# Side-chain changes in a minibinder against a mannose-6-phosphate isomerase domain protein

The target is a mannose-6-phosphate isomerase type II C-terminal domain-containing protein from unclassified Candidatus Bathyarchaeota.

Target sequence: MCLKEILKDWGKELWIAEEAEYGGKILIVKENKGTSQHYHKDKKETIYCFKGLVDIILTDRIVTLKEGEDITLLPKTIHRIAGKKDSILFEVSTPQLADVVRLQEDPKKASRA

Starting minibinder: SAKLARLRREKAALKRIFKVLEKILAKGDEDAKKRMRKAYRLMEGLVDALIEKEKEEEKKKAQ

Structure prediction before any mutation:
């Protein structure tokens, strides 16, 4: 396995597993930064907060994820991840690591996932 | 089978990677080491489920 680094406006991803059957990433999220609002067509994922504090912003609620906590997102769940502190997250998932559909509601709110 | 053998090798490689990540990200921090073990168990659980699925599929072919 090789760490593949993907730079983002909000921080970065380290792809720690990219296999035919599953995937794994580390998400480095800067304080006061966040992903775009998006969903995955087929990818099911569990996001685990290793360090820091993030909000998982869903259409109907906000889930604050503290160190040691996790959340599972089913395919087609609209969400955004927002860093309340500098944070390190682990993502374990089905293999569709590039499966992102971005929603653009308001240009001043949009950021890239 | 070849797929079972690959999945088992991938599981072993994940364990080695997480030992390295623990040294880098949780050095000197026992609570962070516990959280690292949880991160590993989440990935291990996924790979174990895939191994069990493949074992069941191979049993169906043999029947």
């Amino acid at each position: 396995m090789c760490l593949k680094e993907i730079l983002k406006d909000w921080g970065k991803e380290l792809w720690i597993a990219e296999e035919a059957e599953y995937g794994g990433k580390i998400l480095i999220v800067k304080e006061n930064k966040g992903t775009s609002q998006h969903y995955h067509k087929d990818k099911k994922e569990t996001i685990y907060c290793f360090k820091g504090l993030v909000d998982i912003i869903l259409t109907d609620r906000i889930v604050t994820l503290k160190e040691g906590e996790d959340i599972t997102l089913l395919p087609k769940t609209i969400h955004r991840i927002a860093g309340k502190k500098d944070s390190i997250l682990f993502e374990v998932s089905t293999p569709q690591l590039a499966d992102v559909v971005r929603l653009q509601e308001d240009p001043k709110k949009a950021s890239r996932a | 089978s070849a797929k079972l053998a690959r999945l088992r090798r991938e599981k072993a490689a994940l364990k080695r990677i997480f030992k390295v990540l623990e040294k880098i990200l949780a050095k000197g921090d026992e609570d962070a080491k516990k959280r690292m073990r949880k991160a590993y168990r989440l990935m291990e659980g996924l790979v174990d489920a895939l191994i069990e699925k493949e074992k069941e599929e191979e049993k169906k072919k043999a029947q």

All structures and outcomes here are computed rather than measured, with each effect judged by comparing predicted interfaces.

## K3R, A26L and K38R

What happens when K3R in the binder's first helix, A26L in its loop and K38R in its second helix are made together? The variant ranks far worse than the starting design, which remains the current lead.

In the lead, binder K3 rests against target E21, and binder A26 grazes target F50. Binder K38 lies on target Y48, hydrogen-bonds to the backbone of G68 and forms a salt bridge with D70. Arginine keeps lysine's charge but has a broader tip that may fit differently. The variant cannot be placed reliably on the target, and no one change can be blamed.

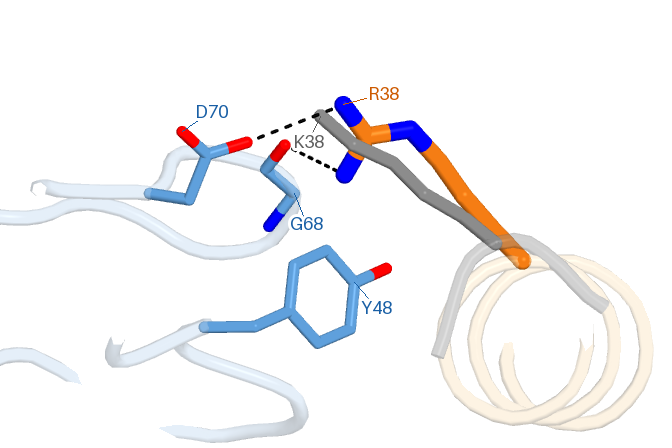
K38R beside target Y48, G68 and D70, with the old side chain gray, the new one orange and target residues blue. Dashes in these pictures mark polar contacts in a single prediction; some don't hold up in repeat predictions, and the text doesn't count them.

## F18V

Can valine stand in for phenylalanine in the first helix? With F18V, computed binding goes down sharply, and the change is dropped.

The binder's F18 ring touches target I16 and F90, two hydrophobic strand residues. Valine is also hydrophobic but probably too short to reach both, and no dependable binding arrangement emerges.

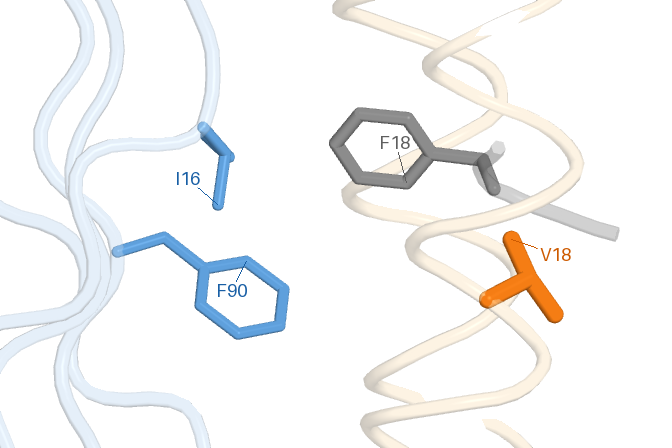
F18V with target I16 and F90.

## L25M

How does L25M, near the end of the first helix, affect the complex? It is predicted to destabilize it greatly, so the lead keeps leucine.

Binder L25 sits against target F50, whereas the methionine variant has no clear placement. Both side chains are hydrophobic and similar in size, and the contacts do not explain so large a loss.

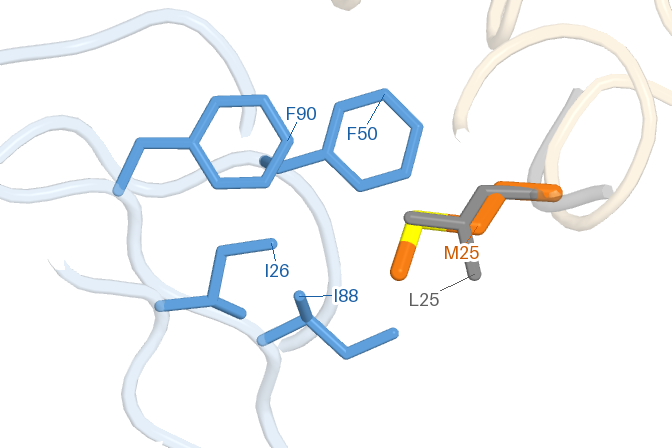
L25M among target I26, F50, I88 and F90.

## E10D and L50V

What comes of shortening one side chain in each helix with E10D and L50V? The modelled interface improves, and this variant becomes the current lead.

Binder E10 lay against target Y22, close to the negative charges of target E19 and E21. D10 is still near E19, but no longer crowds E21 and now hydrogen-bonds to Y22. Binder V50 keeps leucine's contact with E21 and gives up Y22, which also gains binder L7 as a neighbour and loses binder L14. Less repulsion and a new hydrogen bond could explain the gain, though neither change is tested alone.

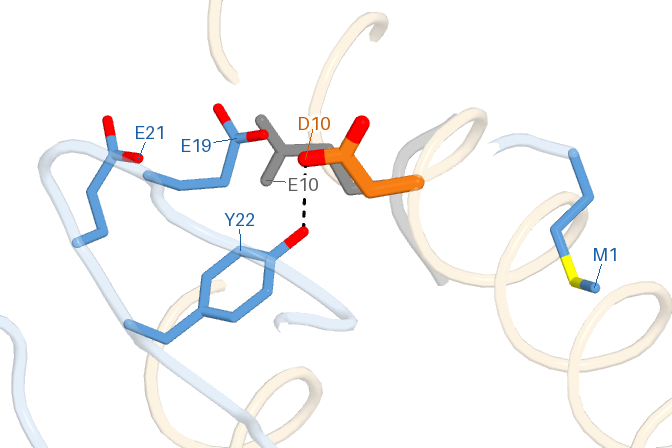
E10D near target M1, E19, E21 and Y22.

## A26G

Does removing a single methyl group from the loop with A26G matter? The variant scores below the current lead, and alanine stays.

Binder A26 only brushes target F50, and glycine has no lasting contact. Losing that touch may contribute, as may glycine's extra flexibility between the helices.

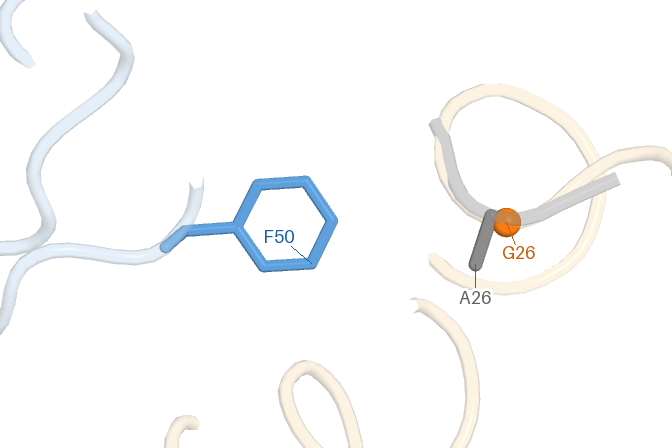
A26G next to target F50.

## A32F and K38H

How does the second helix fare with two ring side chains, A32F and K38H? Computed binding drops steeply, and neither is kept.

Binder A32 already touches target F50, so phenylalanine may lack room. Histidine is shorter than lysine and mostly neutral, making it an unlikely substitute in K38's salt bridge to target D70. Either could be responsible, as the variant's position on the target is uncertain.

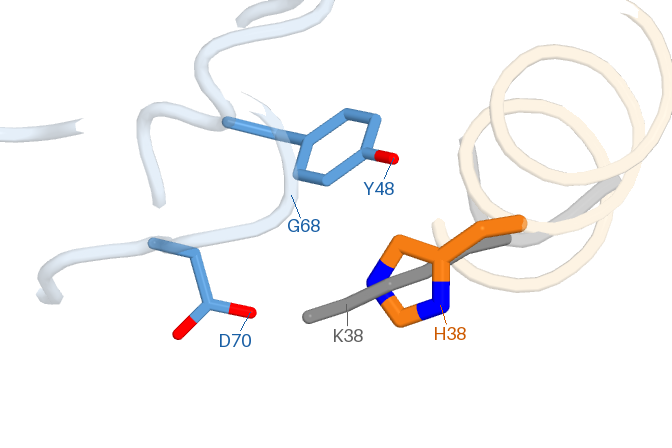
K38H with target Y48, G68 and D70.

## L25F and A39T

What if both helices gain bulk through L25F and A39T? The modelled interface deteriorates severely, leaving the lead unchanged.

In the lead, binder L25 meets target F50, and binder A39 nestles against target Y48 and F90. Threonine would bring a branch and a hydroxyl up to those rings, while phenylalanine might crowd F50. The prediction gives no trustworthy complex, and the two effects cannot be separated.

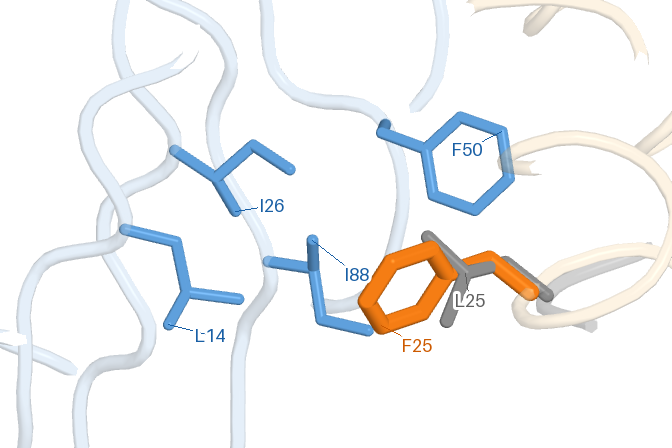
L25F near target I26, F50 and I88.

## M43S and V50K

Where do two polar changes in the second helix, M43S and V50K, leave the design? It scores far below the current lead and is set aside.

Binder M43 covers target Y22, G24 and V92, and binder V50 touches target E21. Lysine might in principle pair with that glutamate, but no reliable arrangement appears to show it. Serine probably leaves a largely nonpolar patch uncovered, although its share of the loss is unknown.

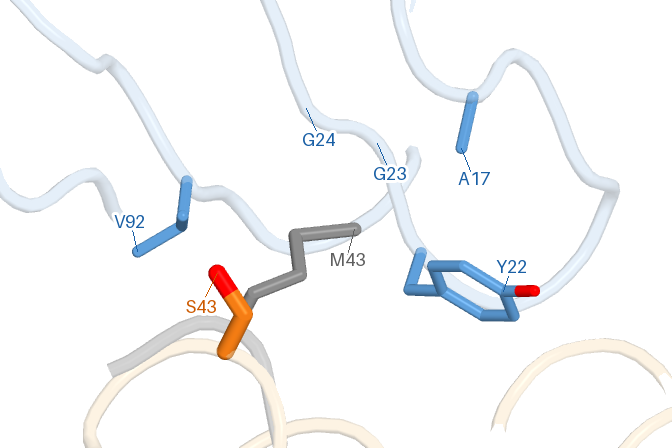
M43S, laid onto the earlier design's pose, with target Y22, G24 and V92.

## L46S and V47W

What follows when L46S shrinks one second-helix residue and V47W enlarges its neighbour? The pair is predicted to destabilize the complex strongly and is not carried forward.

Binder L46 lies against target Y22, V92 and S93, and binder V47 also meets Y22. Serine would remove hydrophobic surface, and tryptophan may be too large beside the tyrosine. Both are inferences, since the variant finds no settled position.

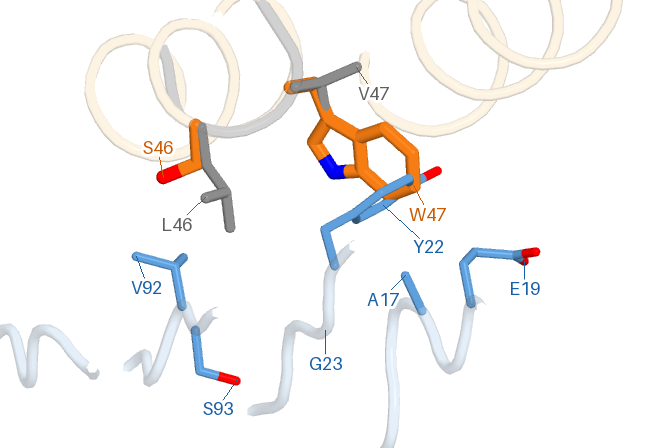
L46S and V47W, overlaid on the earlier design's pose, with target E19, Y22, V92 and S93.

## L25K

How does a charge near the end of the first helix, L25K, affect the design? Computed binding goes up, making this the current lead.

Binder K25 touches target F50 as leucine did, and binder L14 regains contact with target Y22. Lysine's carbon chain can lie along a ring while its charged tip stays in water. That may suit a partly exposed site, but the contacts do not show why lysine and methionine fare so differently.

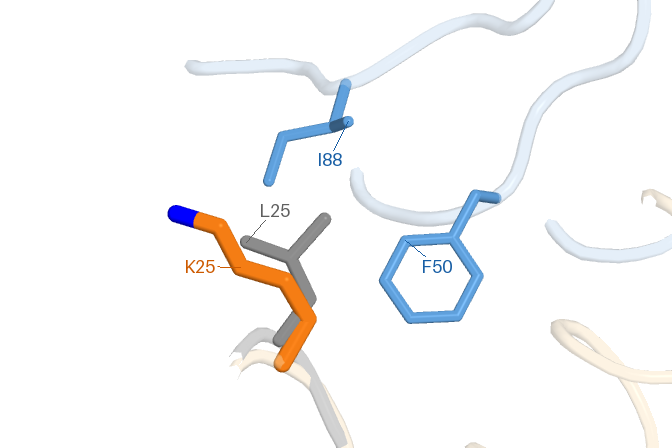
L25K beside target F50 and I88.

## A13R

What does A13R do at a first-helix position with no regular target partner? The variant ranks better and takes over as the current lead.

The arginine makes no persistent contact either. Elsewhere, binder I17 gains target I16 and binder L21 gains target M1, while binder M43 loses target G24. The benefit may therefore be indirect, through a small shift in how the first helix sits.

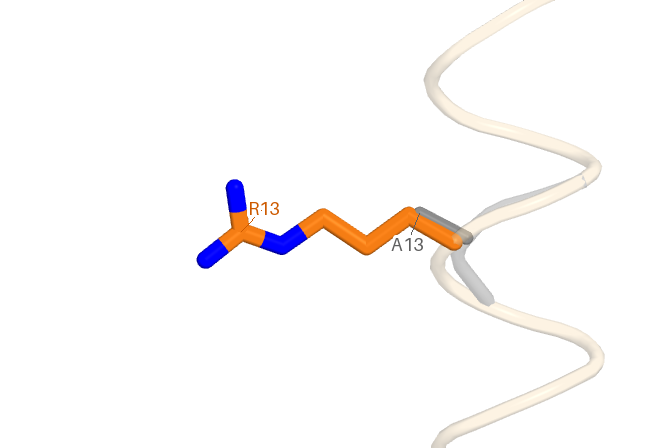
A13R, with no target residue close enough to draw.

## K59A

Does removing a charge near the end of the second helix with K59A make a difference? Computed binding is essentially unchanged, and the lead keeps K59.

Neither lysine nor alanine holds a contact with the target here, which fits a position outside the interface.

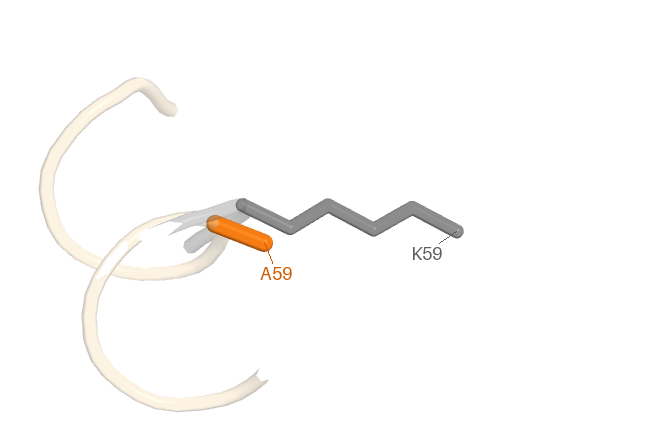
K59A, with no target residue near enough to be shown.

## K3H

How does the binder respond to K3H at the start of its first helix? The variant ranks far worse, so lysine stays.

Binder K3 only skims target E21 in the current lead, yet the histidine variant cannot be positioned with any certainty. Losing a positive charge near an acidic residue may matter, but so light a contact does not explain the size of the drop.

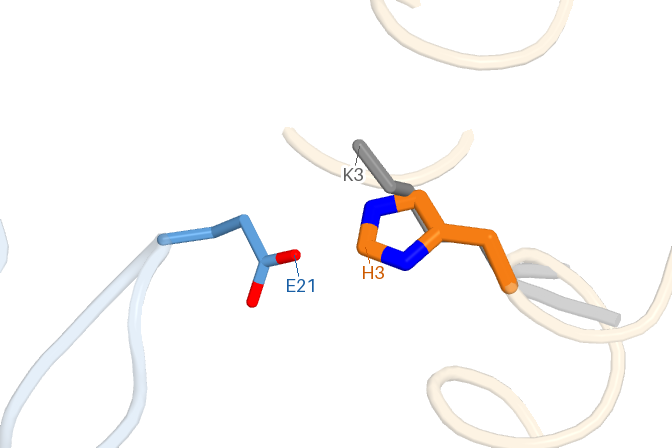
K3H beside target E21.

## K3Y

What about tyrosine at the same position? With K3Y the modelled interface deteriorates, though less than with histidine, and the lead stands.

Binder Y3 rests on target E21 and hydrogen-bonds to it, making closer contact than lysine did. Added contact thus need not raise a design's rank, and lysine's charge may be worth more here.

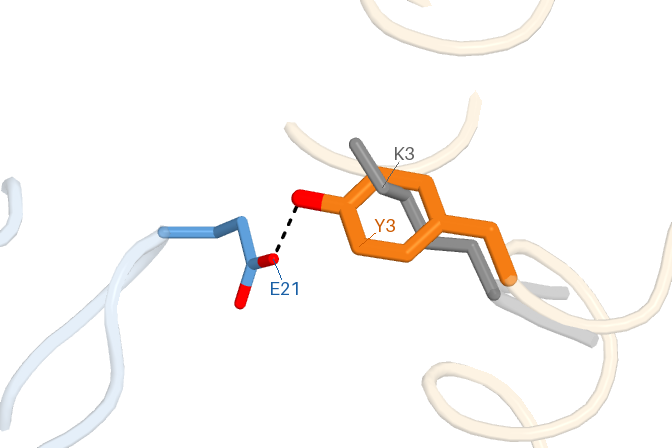
K3Y with target E21.

## F18R

Can a long, charged side chain take over from the first helix's phenylalanine? F18R scores far below the current lead and is discarded.

Arginine has the reach that valine lacked, but it would put a charge against hydrophobic target I16 and F90. Again no convincing complex forms. Together, the two variants suggest that binder position 18 needs both size and nonpolar character.

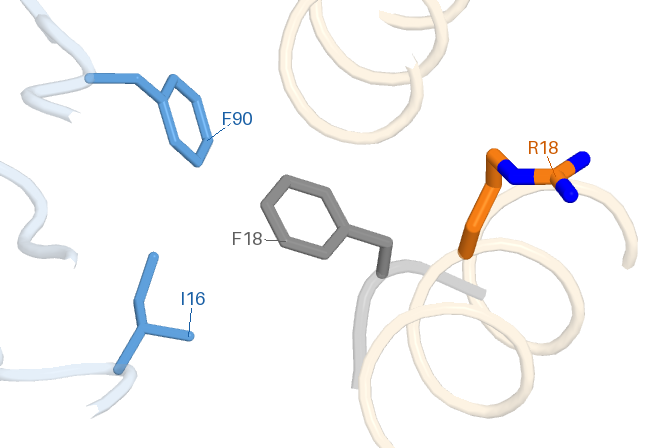
F18R, laid onto the earlier design's pose, with target I16 and F90.

## V20F and M36L

What is the effect of two hydrophobic swaps, V20F in the first helix and M36L in the second? Computed binding goes down by a wide margin, and neither is retained.

Binder position 20 still touches target M1, and binder position 36 still meets target F50 and F90. Binder L21 loses M1, while binder M43 regains target G24. The new shapes may fit less snugly, but these modest shifts do not account for the loss or point to either change.

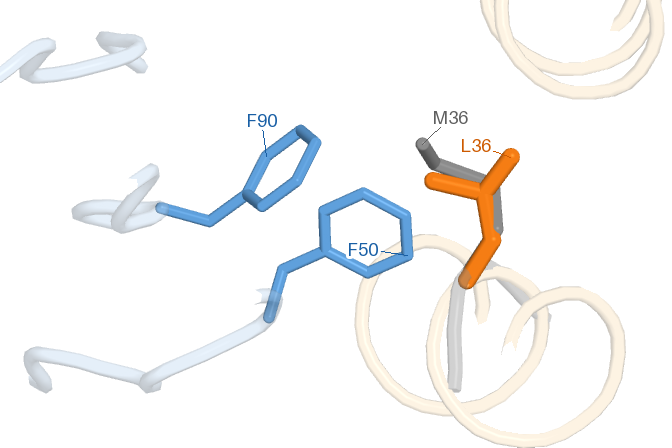
M36L against target F50 and F90.

## K25L, M43F and L46V

What happens when K25L restores leucine in the first helix while M43F and L46V reshape the second? The combination is predicted to stabilize the complex and becomes the current lead.

Binder L25 keeps the contact with target F50. Where binder M43 touched target Y22 and V92, F43 spreads across target I16, G24, F90, E91 and V92. The smaller binder V46 holds on to V92 but releases target Y22 and S93. Binder L14 also loses Y22, and binder L42 loses V92.

A flat ring covering the strands is a plausible source of the gain, perhaps with valine making room. No variant isolates it, however, and the result does not show that leucine is preferable to lysine at position 25.

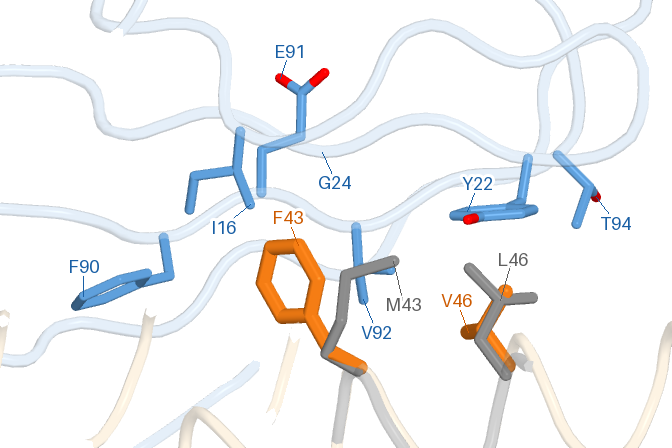
M43F and L46V with target I16, Y22, G24, F90, E91 and V92.

## The resulting design

This last variant is the best overall and ranks far better than the start. It carries E10D, A13R, M43F, L46V and L50V, with position 25 back at leucine.

Final sequence: SAKLARLRRDKARLKRIFKVLEKILAKGDEDAKKRMRKAYRLFEGVVDAVIEKEKEEEKKKAQ

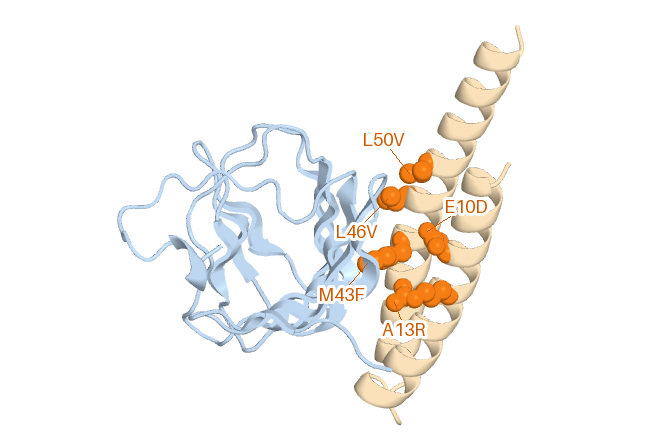
The whole final complex, with the target pale blue, the binder pale orange and side chains that differ from the start as orange spheres.

## What this target wants from a binder

The predictions favor hydrophobic cover for the target's strands, especially I16, Y48, F50, F90 and V92. In the top design, binder F18 and F43 supply aromatic rings, supported by I17, L21, M36 and L42. Small alanines at binder positions 32 and 39 sit against the target's own rings, and valines at 46, 47 and 50 meet target V92, Y22 and E21, respectively. Binder position 25 accepts leucine or lysine.

Around this core, the predictions favor positive side chains facing the target's acids. Binder K3 pairs with target E21, R6 with E19 and E21, R35 with E67, and K38 with D70. The binder's short D10 hydrogen-bonds to target Y22, and in the final model binder R13 hydrogen-bonds to the backbone of target I16.

Single changes argue against valine or arginine at binder position 18, histidine or tyrosine at 3, methionine at 25 and glycine at 26. With less certainty, because these changes came in groups, the predictions also disfavor extra bulk at 20, 32, 39 or 47, serine at 43 or 46, and replacing M36 or K38.